A minibinder against a Flammeovirga sigma factor region 4 protein

The surface covered by the binder was a mostly helical face of the target, an RNA polymerase sigma factor 70 region 4 type 2 domain-containing protein from Flammeovirga. Leucine, isoleucine and phenylalanine side chains lay there among arginines, glutamates and a tyrosine. The starting design, a 65-residue minibinder, met this face with its first two helices and the loop between them. All structures and binding effects described here were computed and would need to be confirmed by experiment.

Target sequence: MGDENNNTWRLIQNGDVHQFKALYLELYDNLLLYTHHLGVTHSDGEDIISQVFFKLWENKEKIEIEGSLKAYCFRSVKNAVLNFKNSAKQRYEGEGSDYFEFEQNQPFEEHTELDLEAEDLSSYIEQLTNELPPACQNAFRMSRNDGLTYKEIAELLEISPKTVEKQIGQALAHLRKKLRVVVV

Starting binder sequence: MPPKVLAQIAGFVGDLLQIDDPENREAVFDVLEQILEYALRATDDPSFKRQLREVRRLVRERRRQ

The two are predicted to dock like this:
């Protein structure tokens, strides 16, 4: 795990644009969901992620990453959101932010159960994941997709590792309940 | 055989196996086996079925470790 992340980062440091683009595309959706959790608008979250990755690329030769590259990206986004919110509070006290974008994000959408061919299974699993509470979605995706440890997830979400464990268990229970498979 | 679908399933299996948690370990494997059984039931393609059974064998092998 650590050696794989170190190899990817070394390739990026040496100018491998394809590895950098792959990292960005792999993390983008989960980072954006994370910015929503941190309380910024969709468009501000997109800008913050873009700025973080631009700086990561521009400073790649100077940045030393000793642990998880993906965890570093999440921490960088967390710090960038914090800095953004500190400067933005003075501008938004009088109104004028995109608060209405928060109301367009539905907390849960109940989806019709789909009895699909295997080629649609990935879409169904994604729909089931989107049915989870936002906090559970963040924890589950960070663990599942991004390979973050419970300690890393707990730090990023500002909750206990025990709460992370429970949220992931809730996500798995939901998937198990909704997947209609007869075990032989 | 739709190689894209197999790649999606293999990707999801790999993603779920990144959950490194003794408390949730059995739930992870339960979900993985349910996904694979669903996929096996949903396809009639013999080549695709063979590939899915091999993924299931590897998942079950990992479960025993």
């Amino acid at each position: 795990m650590g050696d794989e992340n170190n190899n990817t980062w070394r390739l990026i440091q040496n100018g491998d644009v394809h590895q950098f683009k792959a990292l960005y595309l792999e993390l983008y959706d989960n980072l954006l969901l994370y910015t929503h959790h941190l309380g910024v608008t969709h468009s501000d979250g997109e800008d913050i992620i873009s700025q973080v990755f631009f700086k990561l690329w521009e400073n790649k030769e100077k940045i030393e990453i000793e642990g998880s590259l993906k965890a570093y990206c999440f921490r960088s986004v967390k710090n960038a959101v914090l800095n953004f919110k500190n400067s933005a509070k003075q501008r938004y006290e009088g109104e004028g932010s995109d608060y209405f974008e928060f109301e367009q994000n539905q907390p849960f959408e109940e989806h019709t159960e789909l009895d699909l061919e295997a080629e649609d299974l990935s879409s169904y699993i994604e729909q089931l994941t989107n049915e989870l509470p936002p906090a559970c979605q963040n924890a589950f995706r960070m663990s599942r997709n991004d390979g973050l440890t419970y300690k890393e997830i707990a730090e990023l979400l500002e909750i206990s590792p025990k709460t992370v464990e429970k949220q992931i268990g809730q996500a798995l229970a939901h998937l198990r309940k909704k997947l209609r498979v007869v075990v032989v | 055989m739709p190689p894209k679908v197999l790649a999606q399933i293999a990707g999801f299996v790999g993603d779920l196996l990144q959950i490194d948690d003794p408390e949730n370990r059995e739930a992870v494997f339960d979900v993985l086996e349910q996904i694979l059984e669903y996929a096996l039931r949903a396809t009639d393609d013999p080549s695709f079925k063979r590939q899915l059974r091999e993924v299931r064998r590897l998942v079950r092998e990992r479960r025993r470790q």

Each mutant was built on the current lead, initially the starting design, and compared with it. Residues numbered up to 65 below are the binder's, and those above 100 are the target's.

Q34E changed a glutamine in the binder's second helix that rested against target Arg176 and Leu179. The mutation was expected to leave affinity intact. Glu34 kept the Leu179 contact and traded Arg176 for a salt bridge with Arg180, an exchange that apparently came out even. It was not kept.

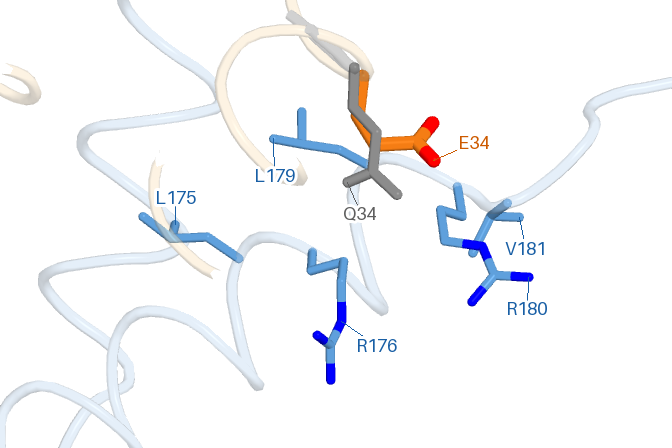
Q34E near target Arg176, Leu179 and Arg180, with the old side chain gray, the new one orange and target residues blue. The close-ups each come from a single predicted structure, whose polar contacts are dashed; the discussion ignores those that don't recur across predictions.

E37D shortened a second-helix glutamate that had no lasting contact with the target. The predicted binding verdict was steady. Asp37 made no lasting contact either, so there was probably little to gain or lose, and the lead stayed the same.

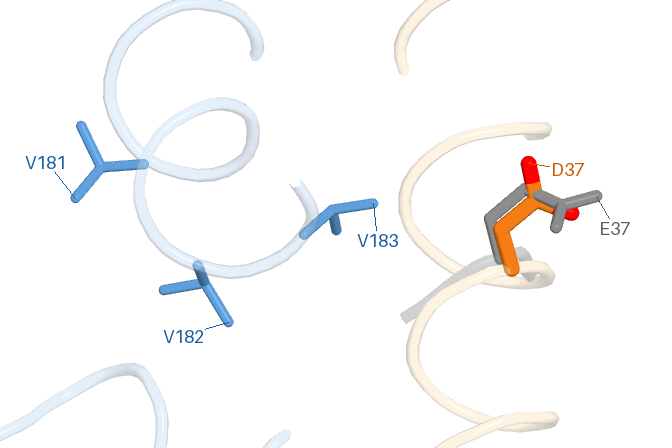
E37D with target Val181, Val182 and Val183.

D21Y+D30Q removed two acidic side chains. Binder Asp21, in the loop, hydrogen-bonded to target Tyr150 and sat near the like charge of Glu165, while Asp30 formed a salt bridge with Arg176. This variant was predicted to bind about the same. Tyr21 lay against Glu165 and bonded to it through its own backbone, and Gln30 hydrogen-bonded to Arg176. Relief of repulsion may have offset the lost salt bridge. Neither mutation was kept.

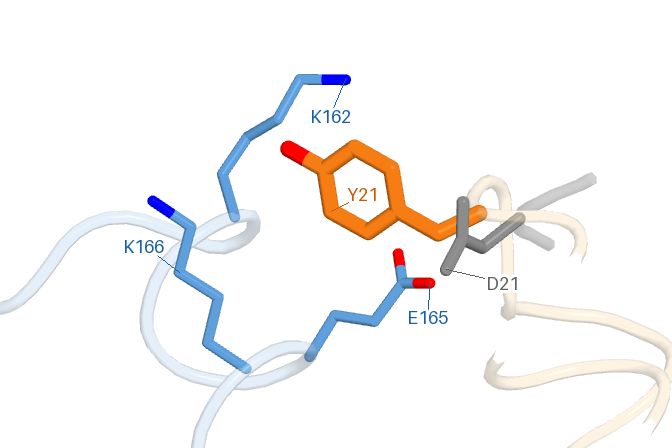
D21Y with target Lys162, Glu165 and Lys166, the old binder laid onto the new pose.

L16F+I19T altered the first helix, where Leu16 touched target Phe140 and Arg144, and Ile19 touched those along with Ser143 and Ile168. Predicted binding was on par with that of the current lead, which stayed in place. The binder shifted, leaving Phe16 without a stable target contact and Thr19 hydrogen-bonded to Glu165. Binder Phe12 moved onto Phe140 and Leu172, perhaps making up for the lost packing.

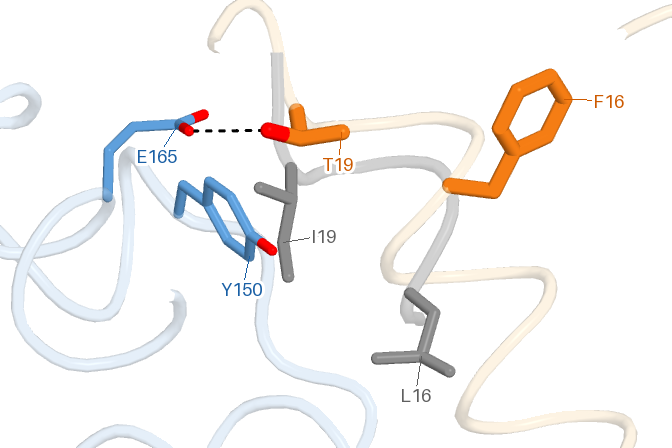
L16F+I19T with target Tyr150 and Glu165, the old binder laid onto the new pose.

I19M+D21Y replaced the same isoleucine, on target Phe140, Ser143, Arg144 and Ile168, and the aspartate bonded to Tyr150. The modelled hold on the target was unchanged. Met19 kept the isoleucine's partners and added a backbone hydrogen bond to Tyr150, which Tyr21 also touched. Binder Asp15 and Gln18 lost hydrogen bonds, possibly cancelling any gain, and the pair was dropped.

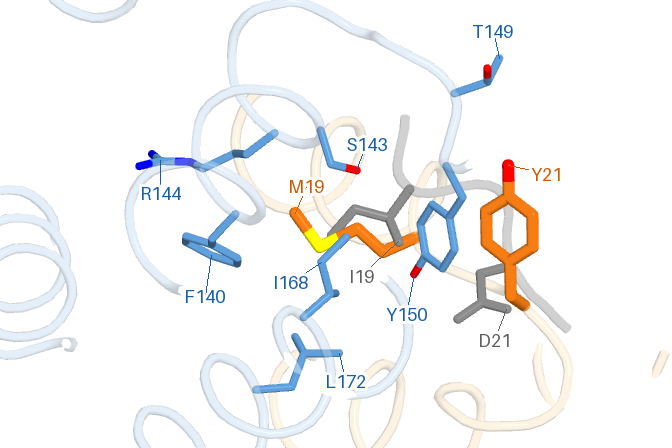
I19M+D21Y with target Phe140, Ser143, Arg144, Tyr150 and Ile168.

L16N put a polar amide in place of the leucine lying on target Phe140 and Arg144. It was expected to lower affinity sharply and was discarded. The binder could not be placed on the target with confidence. Since phenylalanine had been tolerated here alongside I19T, even without touching the target, hydrophobic character probably mattered more than any particular contact, perhaps to support the binder's own fold.

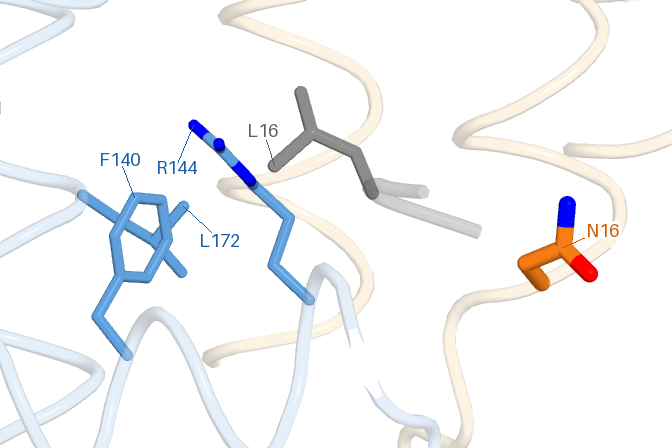
L16N with target Phe140, Arg144 and Leu172, the mutant laid onto the earlier design's pose.

I19M+R56Q combined methionine at the position touching target Phe140, Ser143, Arg144 and Ile168 with a change to a third-helix arginine that had no regular target contact. The computed verdict was improved binding, and this mutant became the current lead. In a shifted pose, Met19 lay against Tyr150, Glu165, Ile168 and Leu172, and binder Phe12 also reached Leu172. Gln56 stayed off the target. The flexible methionine may have allowed a better fit, but neither mutation was tested alone.

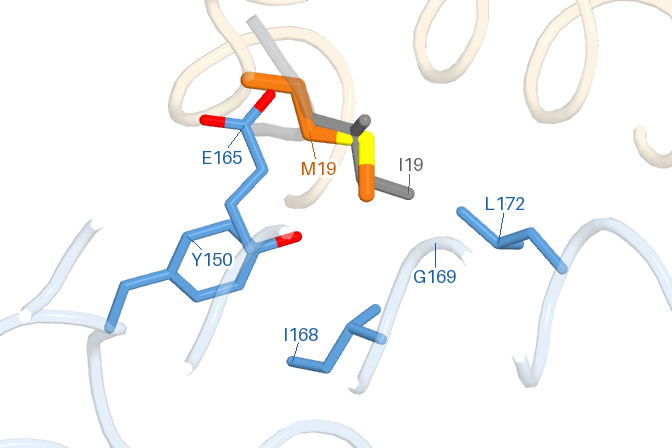
I19M with target Tyr150, Glu165, Ile168 and Leu172, the old binder laid onto the new pose.

Q18M+I35L came next. Binder Gln18 touched target Thr149 and Tyr150 and hydrogen-bonded to the Tyr150 backbone, while Ile35 sat against Leu121 and Leu179. The variant was predicted to bind far worse and was dropped. No reliable pose emerged. Methionine could not make the glutamine's side-chain bond, and leucine may have fitted differently, but their effects could not be separated.

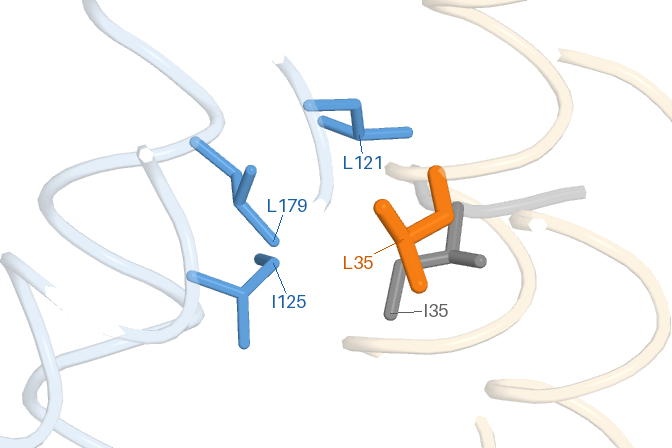
I35L with target Leu121, Ile125 and Leu179.

N24S+R41G shrank two second-helix residues. Asn24 only grazed target Glu165, Gly169 and Leu172, and Arg41 hydrogen-bonded to the Val183 backbone. Predicted binding was worse than that of the current lead, which was retained. Ser24 still brushed Gly169 and Leu172, while Gly41 had no lasting contact. The missing arginine bond, or glycine's tendency to weaken a helix, may have contributed.

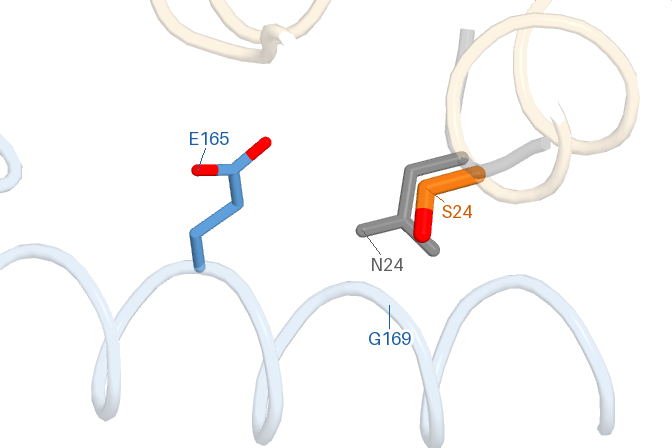
N24S with target Glu165 and Gly169.

D21N removed the charge from the loop aspartate, whose backbone hydrogen-bonded to target Glu165 in the current lead. The modelled hold loosened, and the mutation was not kept. Asn21 rested on Tyr150 without the Glu165 bond, and a shift in pose took binder Gln8 off Ile125 and Phe12 off Leu172. Removing a negative charge near Glu165 was evidently not enough.

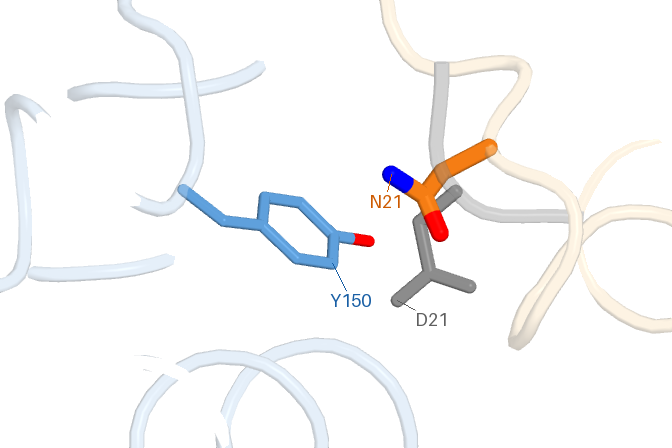
D21N with target Tyr150, the old binder laid onto the new pose.

D21Y, this time alone, put an aromatic ring at the same position, where the backbone was bonded to target Glu165. It was expected to lower affinity and was set aside. The pose shifted, and Tyr21 touched Tyr150 but made no bond to Glu165. Tyrosine had appeared in two earlier pairs that came out level, so its effect probably depended on the accompanying residues.

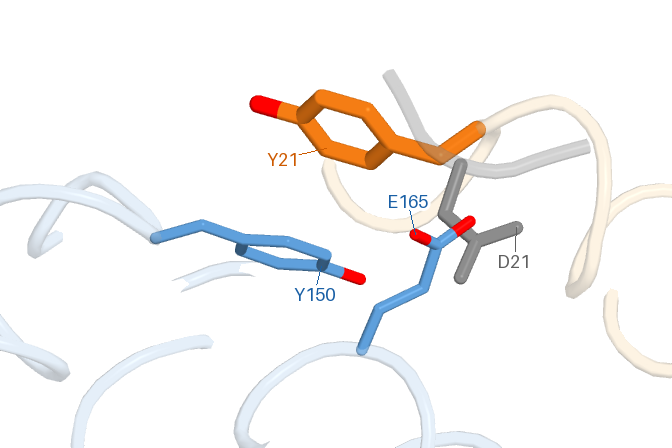
D21Y with target Tyr150 and Glu165, the old binder laid onto the new pose.

D21T gave that aspartate's place beside target Glu165 to a small hydroxyl-bearing residue. The predicted verdict was improved binding, making this the current lead. Thr21 touched both Tyr150 and Glu165 and hydrogen-bonded to Glu165, while binder Met19 settled onto Phe140 and Ser143. The asparagine and tyrosine single mutants had lost the same first-helix contacts as this one, so the likely difference was that threonine shed the charge while still bonding to Glu165.

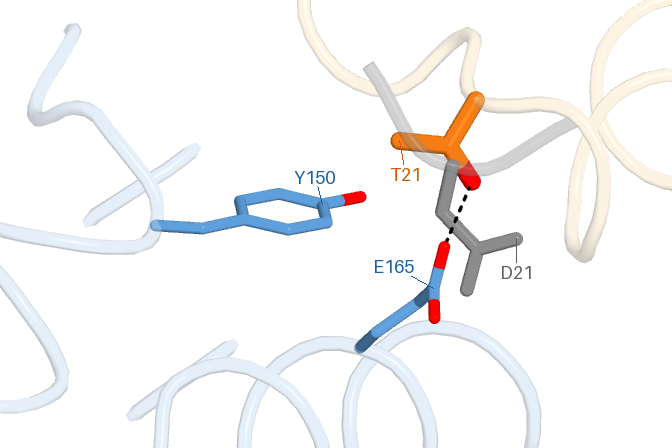
D21T with target Tyr150 and Glu165, the old binder laid onto the new pose.

I35F+Y38M changed the isoleucine on target Leu121 and Leu179, and a tyrosine that touched Leu114 and Asp115 and bonded to the Leu116 backbone. This variant was predicted to bind about the same. Phe35 lay against Leu121 and Ile125, and Met38 against Tyr124, Leu179 and Val182. One set of contacts seemed to have replaced another of similar worth, and the lead did not change.

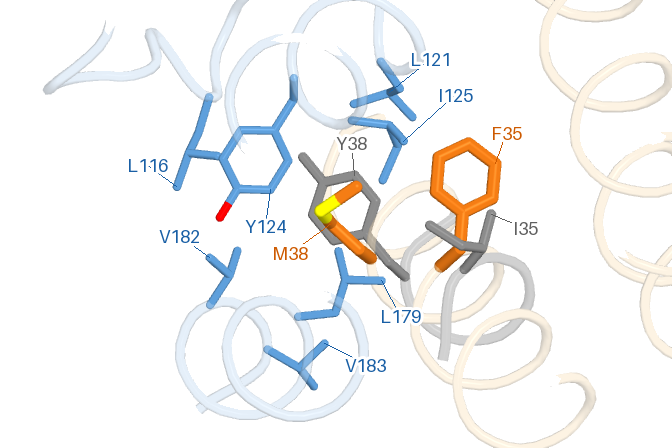
I35F+Y38M with target Leu121, Tyr124, Ile125, Leu179 and Val182.

V31A trimmed a second-helix valine that sat against target Leu175 and Arg176. Computed binding was far worse than that of the current lead, so valine stayed. Ala31 made only glancing contact with Leu172 and Arg176, and binder Gln34 lost its bond to the Arg176 backbone. The smaller side chain probably left a gap in the hydrophobic middle of the interface.

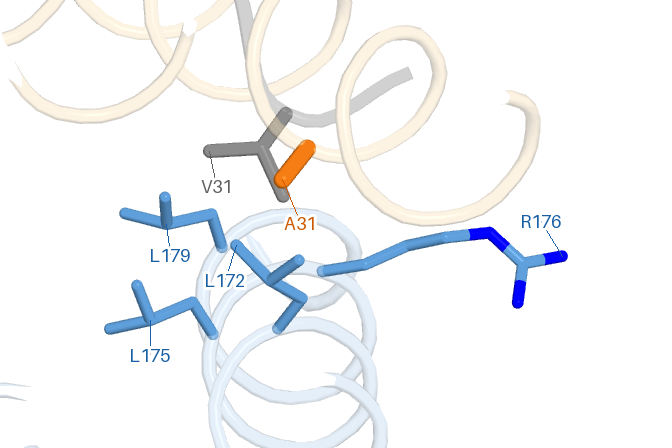
V31A with target Leu172, Leu175, Arg176 and Leu179.

Q34L+Y38R replaced the glutamine that touched target Arg176 and Leu179 and bonded to the Arg176 backbone, along with the tyrosine on the Leu114 to Leu116 loop. The modelled hold tightened, and the mutant became the current lead. Leu34 lay along Arg176, Leu179 and Arg180, while Arg38 touched Leu179 and hydrogen-bonded to the backbones of Leu179 and Val181. Leucine suits the nonpolar stems of arginines, and arginine suits the free carbonyls at a helix end, so either or both may have helped.

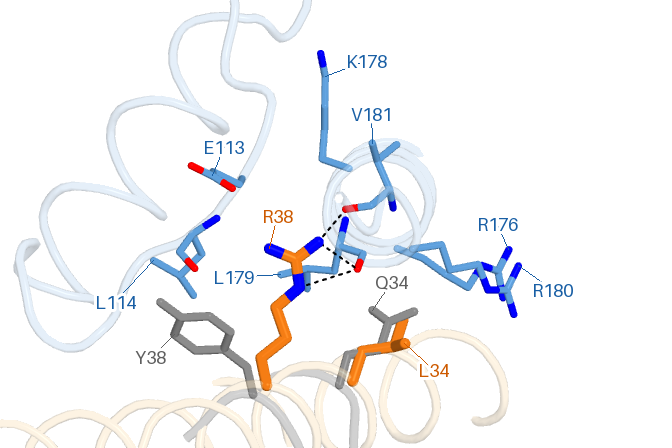
Q34L+Y38R with target Arg176, Leu179, Arg180 and Val181.

D15T+L34F changed an aspartate salt-bridged to target Arg144 and the leucine on Arg176, Leu179 and Arg180. The pair was expected to lower affinity and was not kept. Thr15 still touched Arg144 and bonded to its backbone, and Phe34 had the same partners as leucine. The lost salt bridge was a plausible cause, though the bulkier ring may also have counted, and binder Gln8 came away from Leu121.

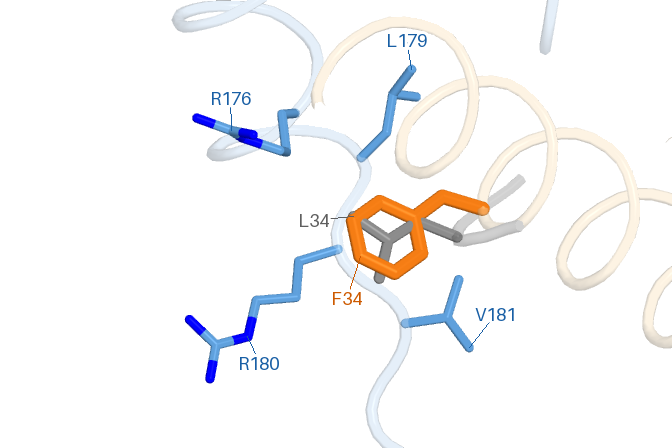
L34F with target Arg176, Leu179, Arg180 and Val181.

E26L+D30E altered a glutamate that just brushed target Arg176 and the aspartate salt-bridged to Arg176 and Arg180. The predicted verdict was much worsened binding, and the lead was retained. Leu26 found no stable partner, and Glu30 kept both salt bridges. The pose shifted, taking binder Gln8 off Leu121 and Phe12 off Ile125, but the contacts did not clearly explain so large a drop.

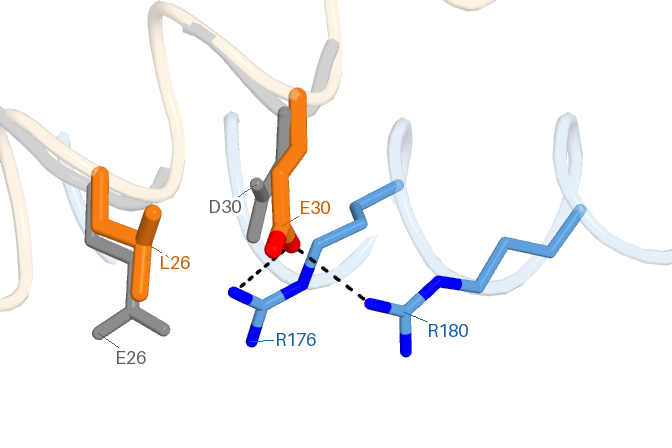
E26L+D30E with target Arg176 and Arg180.

M19T+N24T introduced two threonines. Met19 touched target Phe140, Ser143, Arg144 and Ile168 and bonded through its backbone to Tyr150, while Asn24 touched Leu172 and bonded to the Glu165 backbone. The variant was predicted to bind worse and was dropped. The binder shifted, and both threonines hydrogen-bonded to Glu165 in place of their predecessors' hydrophobic contacts. Thr19 had been tolerated alongside L16F, so the cost may have come from position 24 or from the combination.

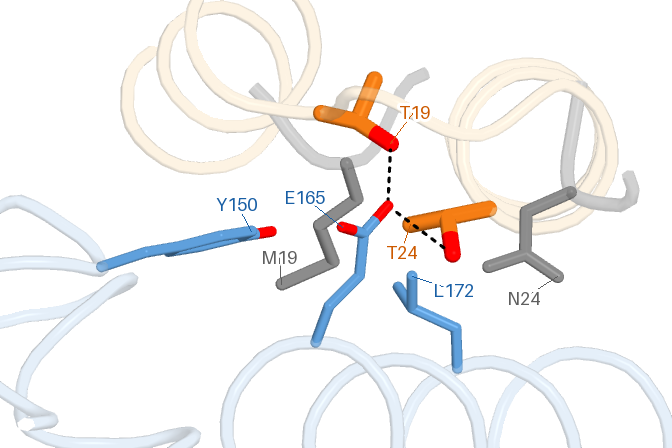
M19T+N24T with target Tyr150, Glu165 and Leu172, the old binder laid onto the new pose.

The best design overall carried I19M+D21T+Q34L+Y38R+R56Q. It was predicted to bind far better than the starting design, with a confidently modelled interface.

Final binder sequence: MPPKVLAQIAGFVGDLLQMDTPENREAVFDVLELILERALRATDDPSFKRQLREVQRLVRERRRQ

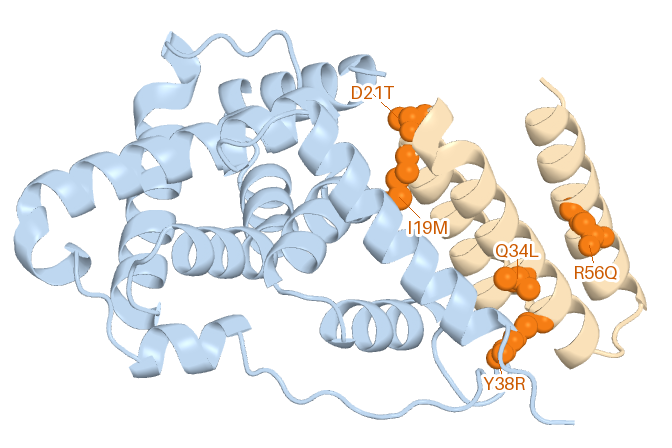
The whole final complex, with the target pale blue, the binder pale orange and the side chains that differ from the start as orange spheres.

For this target, the predictions favored a hydrophobic middle with well-matched polar groups around it. In the final model, binder Phe12 and Ile35 covered target Leu121 and its neighbors Ile125 and Leu179, Leu16 met Leu172, Met19 lay against Phe140 and Ile168, and Val31 sat on Leu175. Single mutations most clearly supported a hydrophobic side chain at 16, one larger than alanine at 31, and threonine at 21 to bond with target Glu165. Paired mutations gave less direct support for methionine at 19, leucine at 34 along the target's arginine stems, and arginine at 38 against the Leu179 and Val181 backbone. Binder Asp15 and Asp30 supplied charge partners for target Arg144, Arg176 and Arg180, although neither was tested alone.

The predictions argued against asparagine at 16, alanine at 31, and asparagine or tyrosine in place of threonine at 21. They also disfavored Q18M+I35L and E26L+D30E strongly, and N24S+R41G, D15T+L34F and M19T+N24T more moderately. A new salt bridge or hydrogen bond did not by itself bring a predicted gain, so added polar contacts looked most promising where the hydrophobic packing stayed in place.